Target, tRNA 2-thiouridine synthesizing protein A from Candidatus Competibacteraceae: MNAAHDPIHTLDLSGLVCPLPLLKTKQAMAKMAAGEVIRVIATDKSVVIDFRVFIDRFGHELIEFSEADEHFVFVLRKALAS

Starting antibody Fv: VH: DVQLQESGPGLVKPSQSLSLTCSVTGYSITSSGIWNWIRQFPGNKLEWMGYIYIEDFTIYNPSLKNRVSITRDTSKNQFFLKLNSVTAEDTARYYCTRERKYIPYWGQGTLVTVSA VL: DIVMTQSQKFMSTSVGDRVSITCKASQNLFDDLAWYQQKPGQSPKLLIYSVSTRHTGVPDRFTGSGSGTDFTLTINNMKSEDLADYFCQQGFIEPLTFGAGTKLELK

The two are predicted to dock like this:
């Protein structure tokens, strides 16, 4: 496994509730370059729909979504410049 | 290649309901994207009314205070606006849109006049 | 709601000029700002999203800049086809809100 090819930022938002998980994710991604990847961990069930809207609104790529025992993990790639 | 077309009555009487249809071609409304209704008042002010999303999830502008509902019929590839208890202040051009990377896809808009 | 203020309702300009249209948000938007162009009788057309990213097909003479609460759309080498209304829009928090628009006119 070679992590050097895909820059990954990790953001653990466990325990935070709406609207904080989305706001903190937006803040983190605003500092990222296009094409960079972020892994977001959250426990508030509201993130499931909120993040999907956010991804579509800004044109980000959802690489992976998983859910286990009320932990939600989103792996997102920041939208590429046109 | 996504095309959106609004349709519905152009004249509605006060206190009645306004109902509009957005017909979408070239793309499935079940695919990615957020399906909005946006209106433009005389004087050019734009107001986002709300959207319908996957699993019929909806969000509405609080300024519309429970007067608005947005629904869809995926078998016809259409989504709908209903606005209850209209007044002359609801006179506007109504647009349906698809949002993905903000809003590059707009219908041509349909003028709705609320008048006795 | 986030209030979007375009303090210039009208701007007079000439072909060839550099024109700057400003937009101020009532709170920090980070990079969640878009610009739209609307010509008479037409729907709004997306010009710029994420502050500075041009939508496909938008000419290079349109540039977006700014951050936080203060944003600018700049048209370099203004052309007659650029005469239109211009709106900013925030996508940071629902309800989505627009500026009142700036109408670009010939001197």

The site is mostly helical. One stretch of the target presents L23, K26, Q27 and A30, another presents I49, R52, V53, D56, R57 and F58, and loop residues and the strand residue K78 lie around them. Antibody residues are marked VH or VL and numbered sequentially along each chain; unmarked residues are the target's. All structures and binding outcomes here come from computation, and none has been measured. Each mutant is compared with the working design, the best one up to that point, which is initially the starting Fv.

Problem: What does the replacement VH F57W do in CDR-H2?

Solution: Predicted affinity decreases, and the mutant is set aside. Both rings rest against I49, so the larger indole finds no new partner. Its bulk may fit less well, but the contacts do not explain the loss.

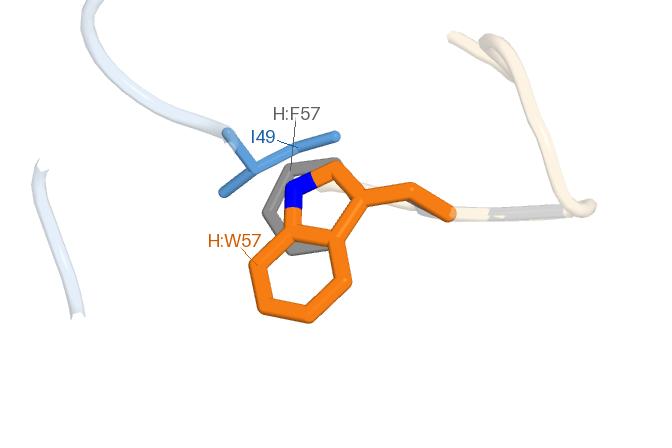
VH F57W beside I49, with the old side chain gray, the new one orange and target residues blue. The close-ups each come from a single predicted structure, whose polar contacts are dashed; the discussion ignores those that don't recur across predictions.

Problem: How does VL I93Y, in CDR-L3, affect binding?

Solution: Predicted affinity is essentially unchanged, and the isoleucine stays. It only grazes L23 and K26, and tyrosine only grazes L23. Neither side chain engages the target enough to suggest much effect.

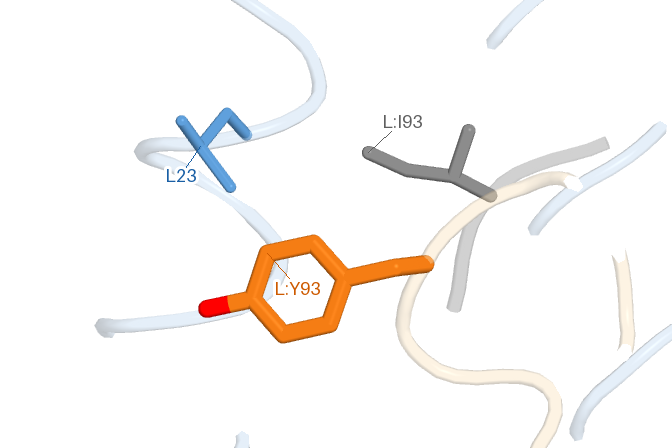
VL I93Y with target L23.

Problem: What follows from combining VH Y53L in CDR-H2 with VH Y102G in CDR-H3?

Solution: The pair is expected to reduce affinity sharply and is dropped. The mutant cannot be placed reliably on the target. In the working design, VH Y53 lies against R52, V53 and D56 and hydrogen-bonds to D56 and the R52 backbone, while VH Y102 touches F58 and makes a backbone hydrogen bond with R57. Both rings go at once, so their shares of the loss cannot be separated.

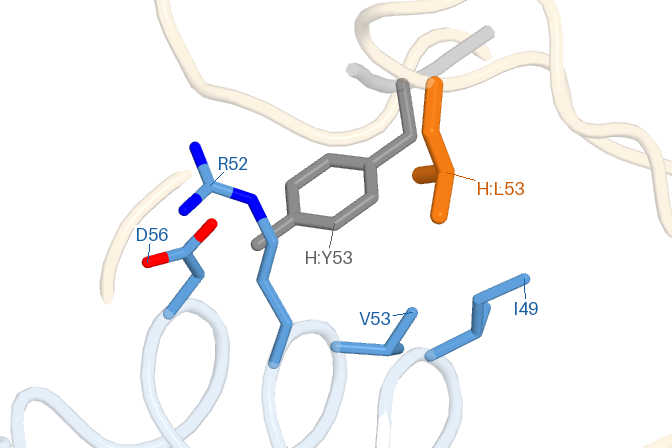
VH Y53L with target I49, R52, V53 and D56.

Problem: What happens with VH Y51R in CDR-H2?

Solution: It is computed to be strongly unfavorable and is not kept. The tyrosine covers hydrophobic V53, whereas the arginine mutant yields no trustworthy complex. A positive charge plausibly suits neither the valine nor nearby R57.

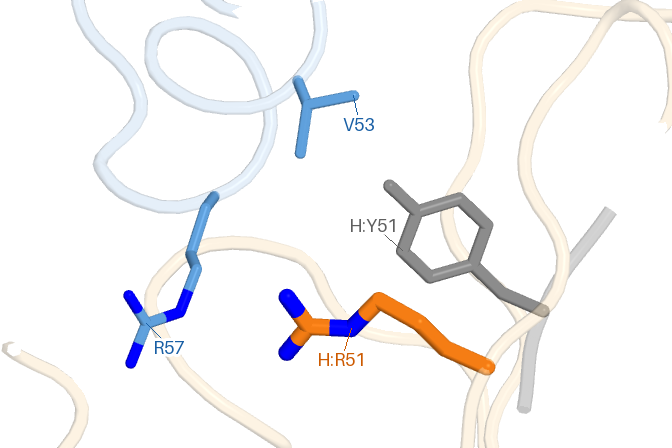
VH Y51R with target V53 and R57.

Problem: How does the design respond to VL E94Y in CDR-L3?

Solution: The replacement is predicted to diminish binding, so glutamate remains. Its salt bridge with R57 gives way to a ring that merely brushes V53 and R57, and VL L96 loses contact with R57. The arginine gains a salt bridge to VL D32 and a hydrogen bond to the VL G91 backbone, apparently without making up the difference.

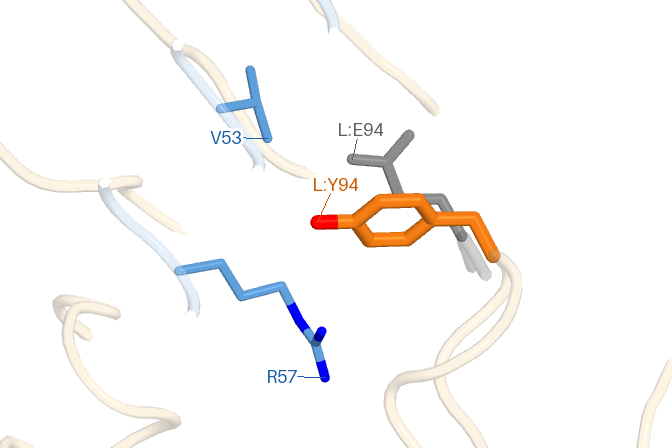
VL E94Y with target V53 and R57.

Problem: What comes of VL D31E in CDR-L1 together with VL E94I?

Solution: Predicted affinity falls, and neither is adopted. VL E31 keeps the contact with A30 but lacks the aspartate's salt bridge to K78. VL I94 cannot pair with the charge of R57 and hardly reaches it. Either loss could matter, though the second echoes VL E94Y.

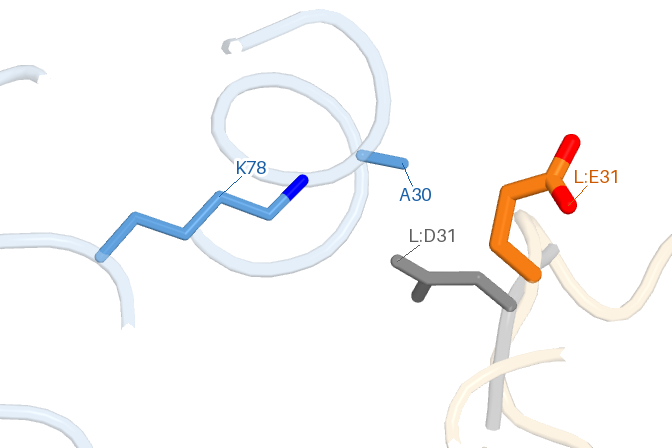
VL D31E with target A30 and K78.

Problem: What is the effect of VL F30Q with VL D32N, both in CDR-L1?

Solution: Together they are computed to be unfavorable and are discarded. Glutamine keeps the phenylalanine's contact with Q27 but not with A30. Neutral asparagine stays against F58 but forfeits the salt bridge to K26, and VL D31 loses its bridge to K78. Weaker charge pairing and reduced packing may both contribute.

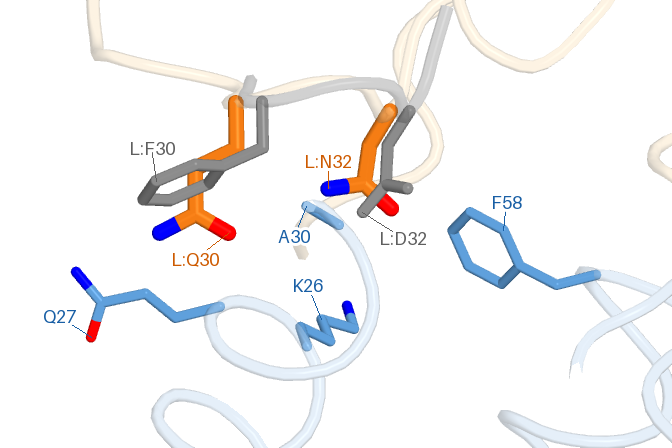
VL F30Q and VL D32N with target K26, Q27, A30 and F58.

Problem: How does CDR-H3 fare with VH K101A and VH Y102A?

Solution: Predicted affinity increases, and this mutant becomes the working design. The lysine's contact with G59 and the tyrosine's with F58 disappear, yet the loop retains its backbone hydrogen bonds to D56 and R57. Elsewhere VL F92 gains Q27 and VH I34 loses V53. The loop seems to grip through its main chain, which small side chains may let settle more easily, but neither alanine can be credited alone.

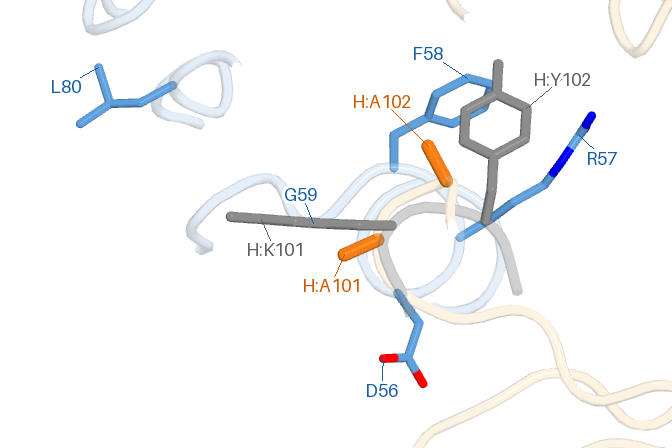
VH K101A and VH Y102A with target D56, R57, F58, G59 and L80.

Problem: What does VL G91L do in CDR-L3?

Solution: It is expected to enhance affinity and joins the working design. Glycine offers only a backbone hydrogen bond to K26. Leucine preserves it and adds a side chain against R57 and F58. Filling this space with nonpolar bulk probably outweighs the contacts lost between VL D31 and A30 and between VL F92 and Q27.

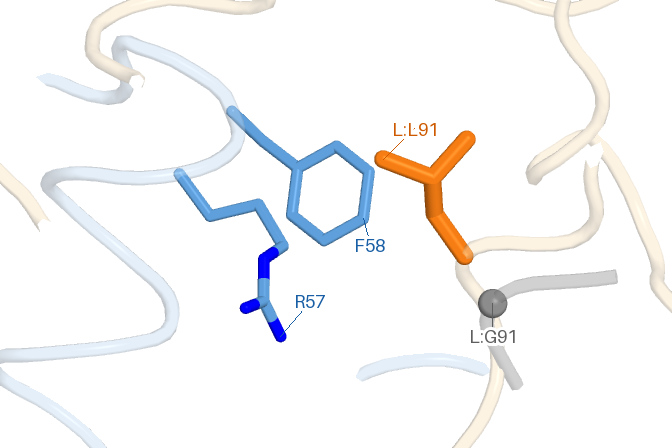
VL G91L with target R57 and F58.

Problem: What results from pairing VH F57E with VL L91V?

Solution: Predicted affinity drops steeply, so both are left behind. The glutamate still meets I49, but sets a charge against a hydrophobic side chain. The shorter valine keeps F58 while losing R57 and the backbone bond to K26. VH I54 also leaves I49, and VL F30 leaves A30. Either replacement could be responsible.

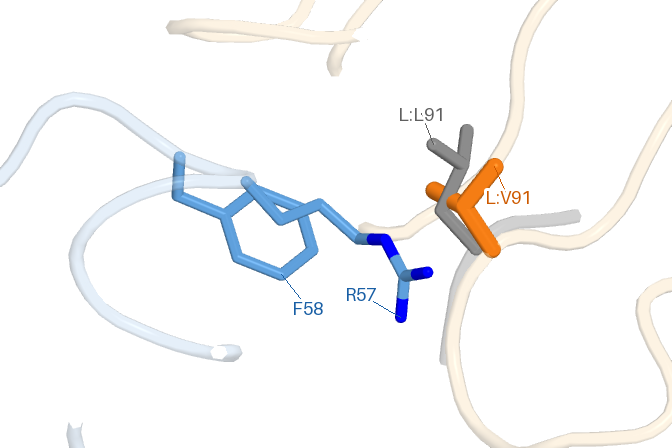
VL L91V with target R57 and F58.

Problem: How do VH Y53D and VH A101L perform together?

Solution: They are predicted to diminish binding greatly and are rejected. No dependable bound arrangement emerges, so any explanation is tentative. Aspartate would replace the ring spanning I49, R52, V53 and D56 with a negative charge near D56, while leucine might crowd the backbone bond from VH A101 to that same residue.

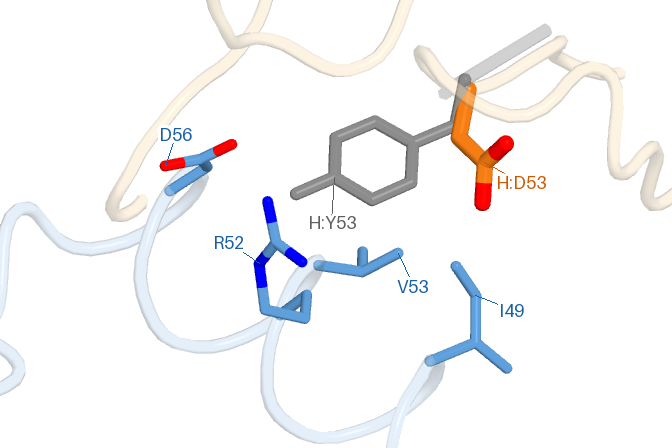
VH Y53D, laid onto the working design's pose, with target I49, R52, V53 and D56.

Problem: What does VH F57D do on its own?

Solution: It is computed to be highly unfavorable, and phenylalanine stays. Aspartate still touches I49, but VH Y53 and VH I54 both lose that residue, and VL Y49 loses a hydrogen bond to S82. The phenylalanine appears to hold together a hydrophobic cluster that an acid disrupts. Since tryptophan also falls short, fit probably matters as well as hydrophobicity.

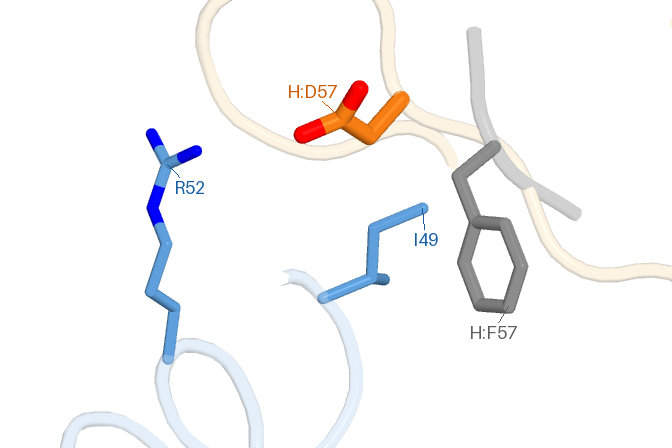
VH F57D with target I49 and R52.

Problem: What happens when VH Y51H accompanies VH A102G?

Solution: A large decrease in affinity is predicted, and the working design stands. The smaller, more polar histidine only skims V53 and R57, where tyrosine sits firmly on V53. Glycine retains the backbone bond to R57 but may loosen the loop. Poorer coverage of V53 would agree with VH Y51R, although this pair does not isolate it.

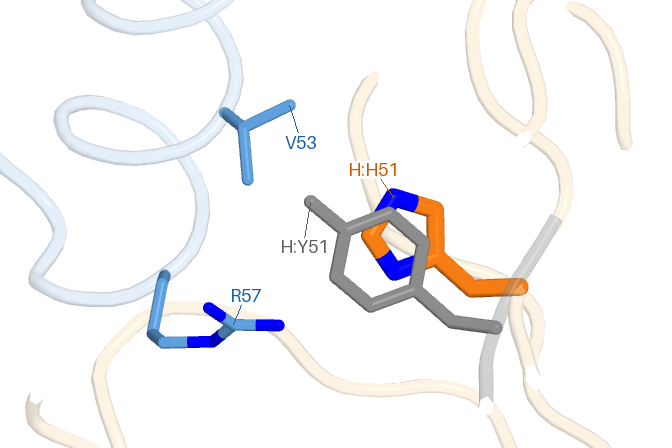
VH Y51H with target V53 and R57.

Problem: What is the result of VH S32K in CDR-H1 plus VH A101F?

Solution: This mutant is expected to reduce affinity severely and is not retained. Lysine, like serine, makes only glancing contact with D56. Phenylalanine keeps the backbone bond to D56, adds one to R57 and reaches G59. These contacts do not account for the outcome, which shows that touching more of the target need not improve a prediction.

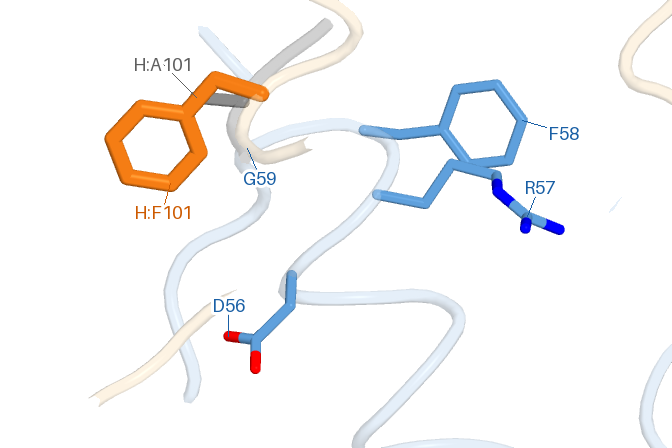
VH A101F with target D56, R57, F58 and G59.

Problem: How does VL D32E affect the design?

Solution: It is computed to be about neutral, and aspartate is kept. Both acids form a salt bridge with K26 and touch F58, with the longer glutamate also lying along the lysine. The charge seems more important here than the exact length.

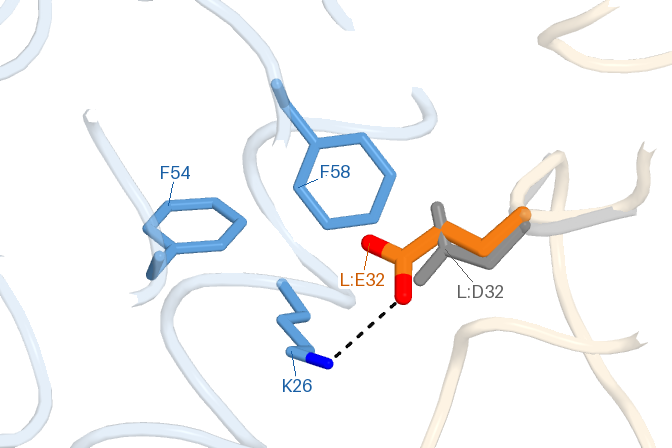
VL D32E with target K26, F54 and F58.

Problem: What does VH Y53L do by itself?

Solution: Predicted affinity decreases sharply, so tyrosine remains. Leucine holds only V53, giving up the packing with I49, R52 and D56 and the hydrogen bonds. VH I54 loses I49, VL F30 loses A30 and VL L91 loses F58. A new salt bridge from VH E55 to R52 and a backbone bond from VH G33 to D56 do not compensate. The position appears to need tyrosine's combination of a broad ring and hydrogen bonding.

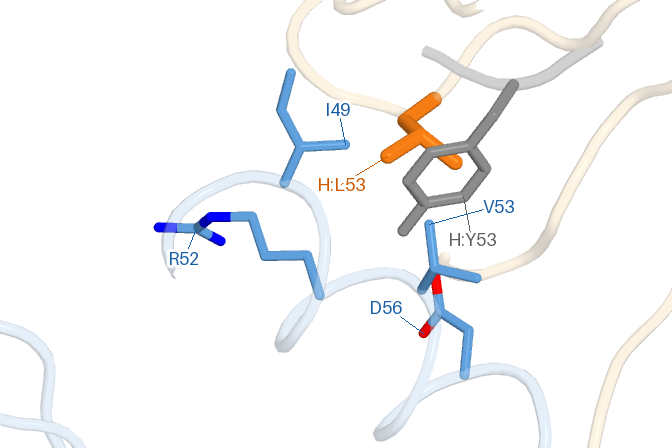
VH Y53L with target I49, R52, V53 and D56.

Problem: What follows from VL R54H in CDR-L2 with VL E94D?

Solution: Predicted affinity holds about level, and the pair is not taken forward. The arginine's faint contact with S82 vanishes, while aspartate maintains the salt bridge to R57. Alongside the tyrosine and isoleucine mutants, this suggests that VL position 94 chiefly needs a negative charge.

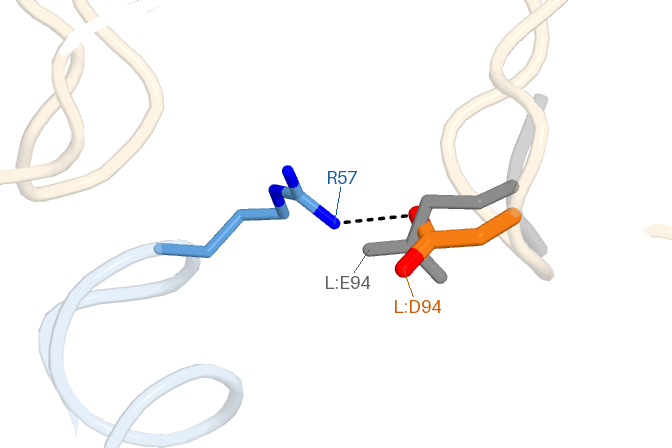
VL E94D with target R57.

Problem: What do VL D31E and VL F92V, in CDR-L1 and CDR-L3, do together?

Solution: They are predicted to boost binding, and both enter the working design. VL D31 is by now only loosely near A30 and K78, whereas glutamate rests against A30 and forms a salt bridge with K78. Valine surrenders the ring's packing with L23 and K26 but keeps the backbone bond to K26. VL F30 shifts from A30 to K26, and VL I93 reaches P19. Neither replacement is isolated, and VL E31 lacks this bridge when paired with VL E94I, so its role probably depends on context.

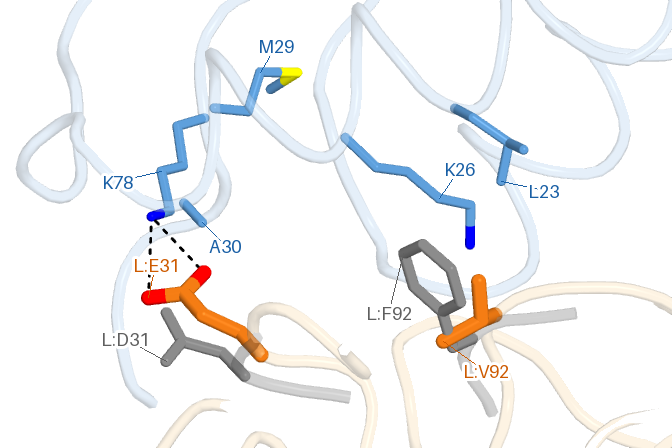
VL F92V and VL D31E with target L23, K26, M29, A30 and K78.

The best design overall carries VH K101A and Y102A with VL D31E, G91L and F92V. Its modelled interface is confident, and its predicted affinity is far above that of the starting Fv.

Final design: VH: DVQLQESGPGLVKPSQSLSLTCSVTGYSITSSGIWNWIRQFPGNKLEWMGYIYIEDFTIYNPSLKNRVSITRDTSKNQFFLKLNSVTAEDTARYYCTRERAAIPYWGQGTLVTVSA VL: DIVMTQSQKFMSTSVGDRVSITCKASQNLFEDLAWYQQKPGQSPKLLIYSVSTRHTGVPDRFTGSGSGTDFTLTINNMKSEDLADYFCQQLVIEPLTFGAGTKLELK

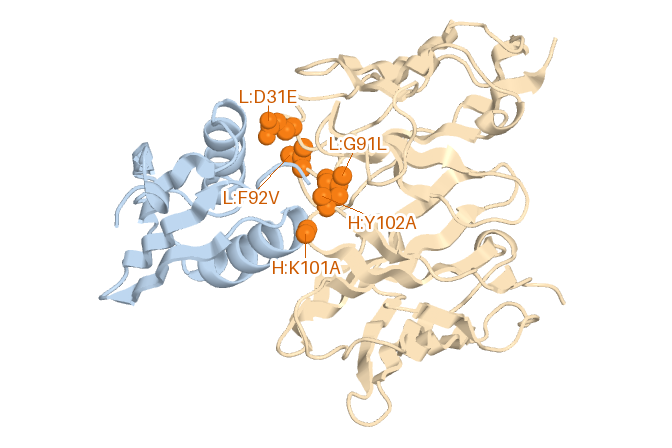
The final complex, with the target pale blue, the binder pale orange and the side chains that differ from the start as orange spheres.

Against this target, the predictions favor aromatic cover for I49 and V53: tyrosine at VH 51, phenylalanine at VH 57, and tyrosine at VH 53, which also hydrogen-bonds to D56 and the R52 backbone. They favor alanines at VH 101 and 102, where the main chain engages D56 and R57, and leucine at VL 91 against R57 and F58. The basic target residues call for acids, with VH E99 and VL 94 facing R57 and VL 32 facing K26; either acid appears to serve at those VL positions. Glutamate at VL 31, reaching K78, is favored in combination with valine at VL 92.

The predictions argue against charges beside I49 or V53, enlarging the VH 57 ring, removing the VH 53 ring, and neutralizing the acids that meet R57 and K26. Bulky replacements at VH 101 and glycine at VH 102 also warrant caution, although they appear only in combination with other changes.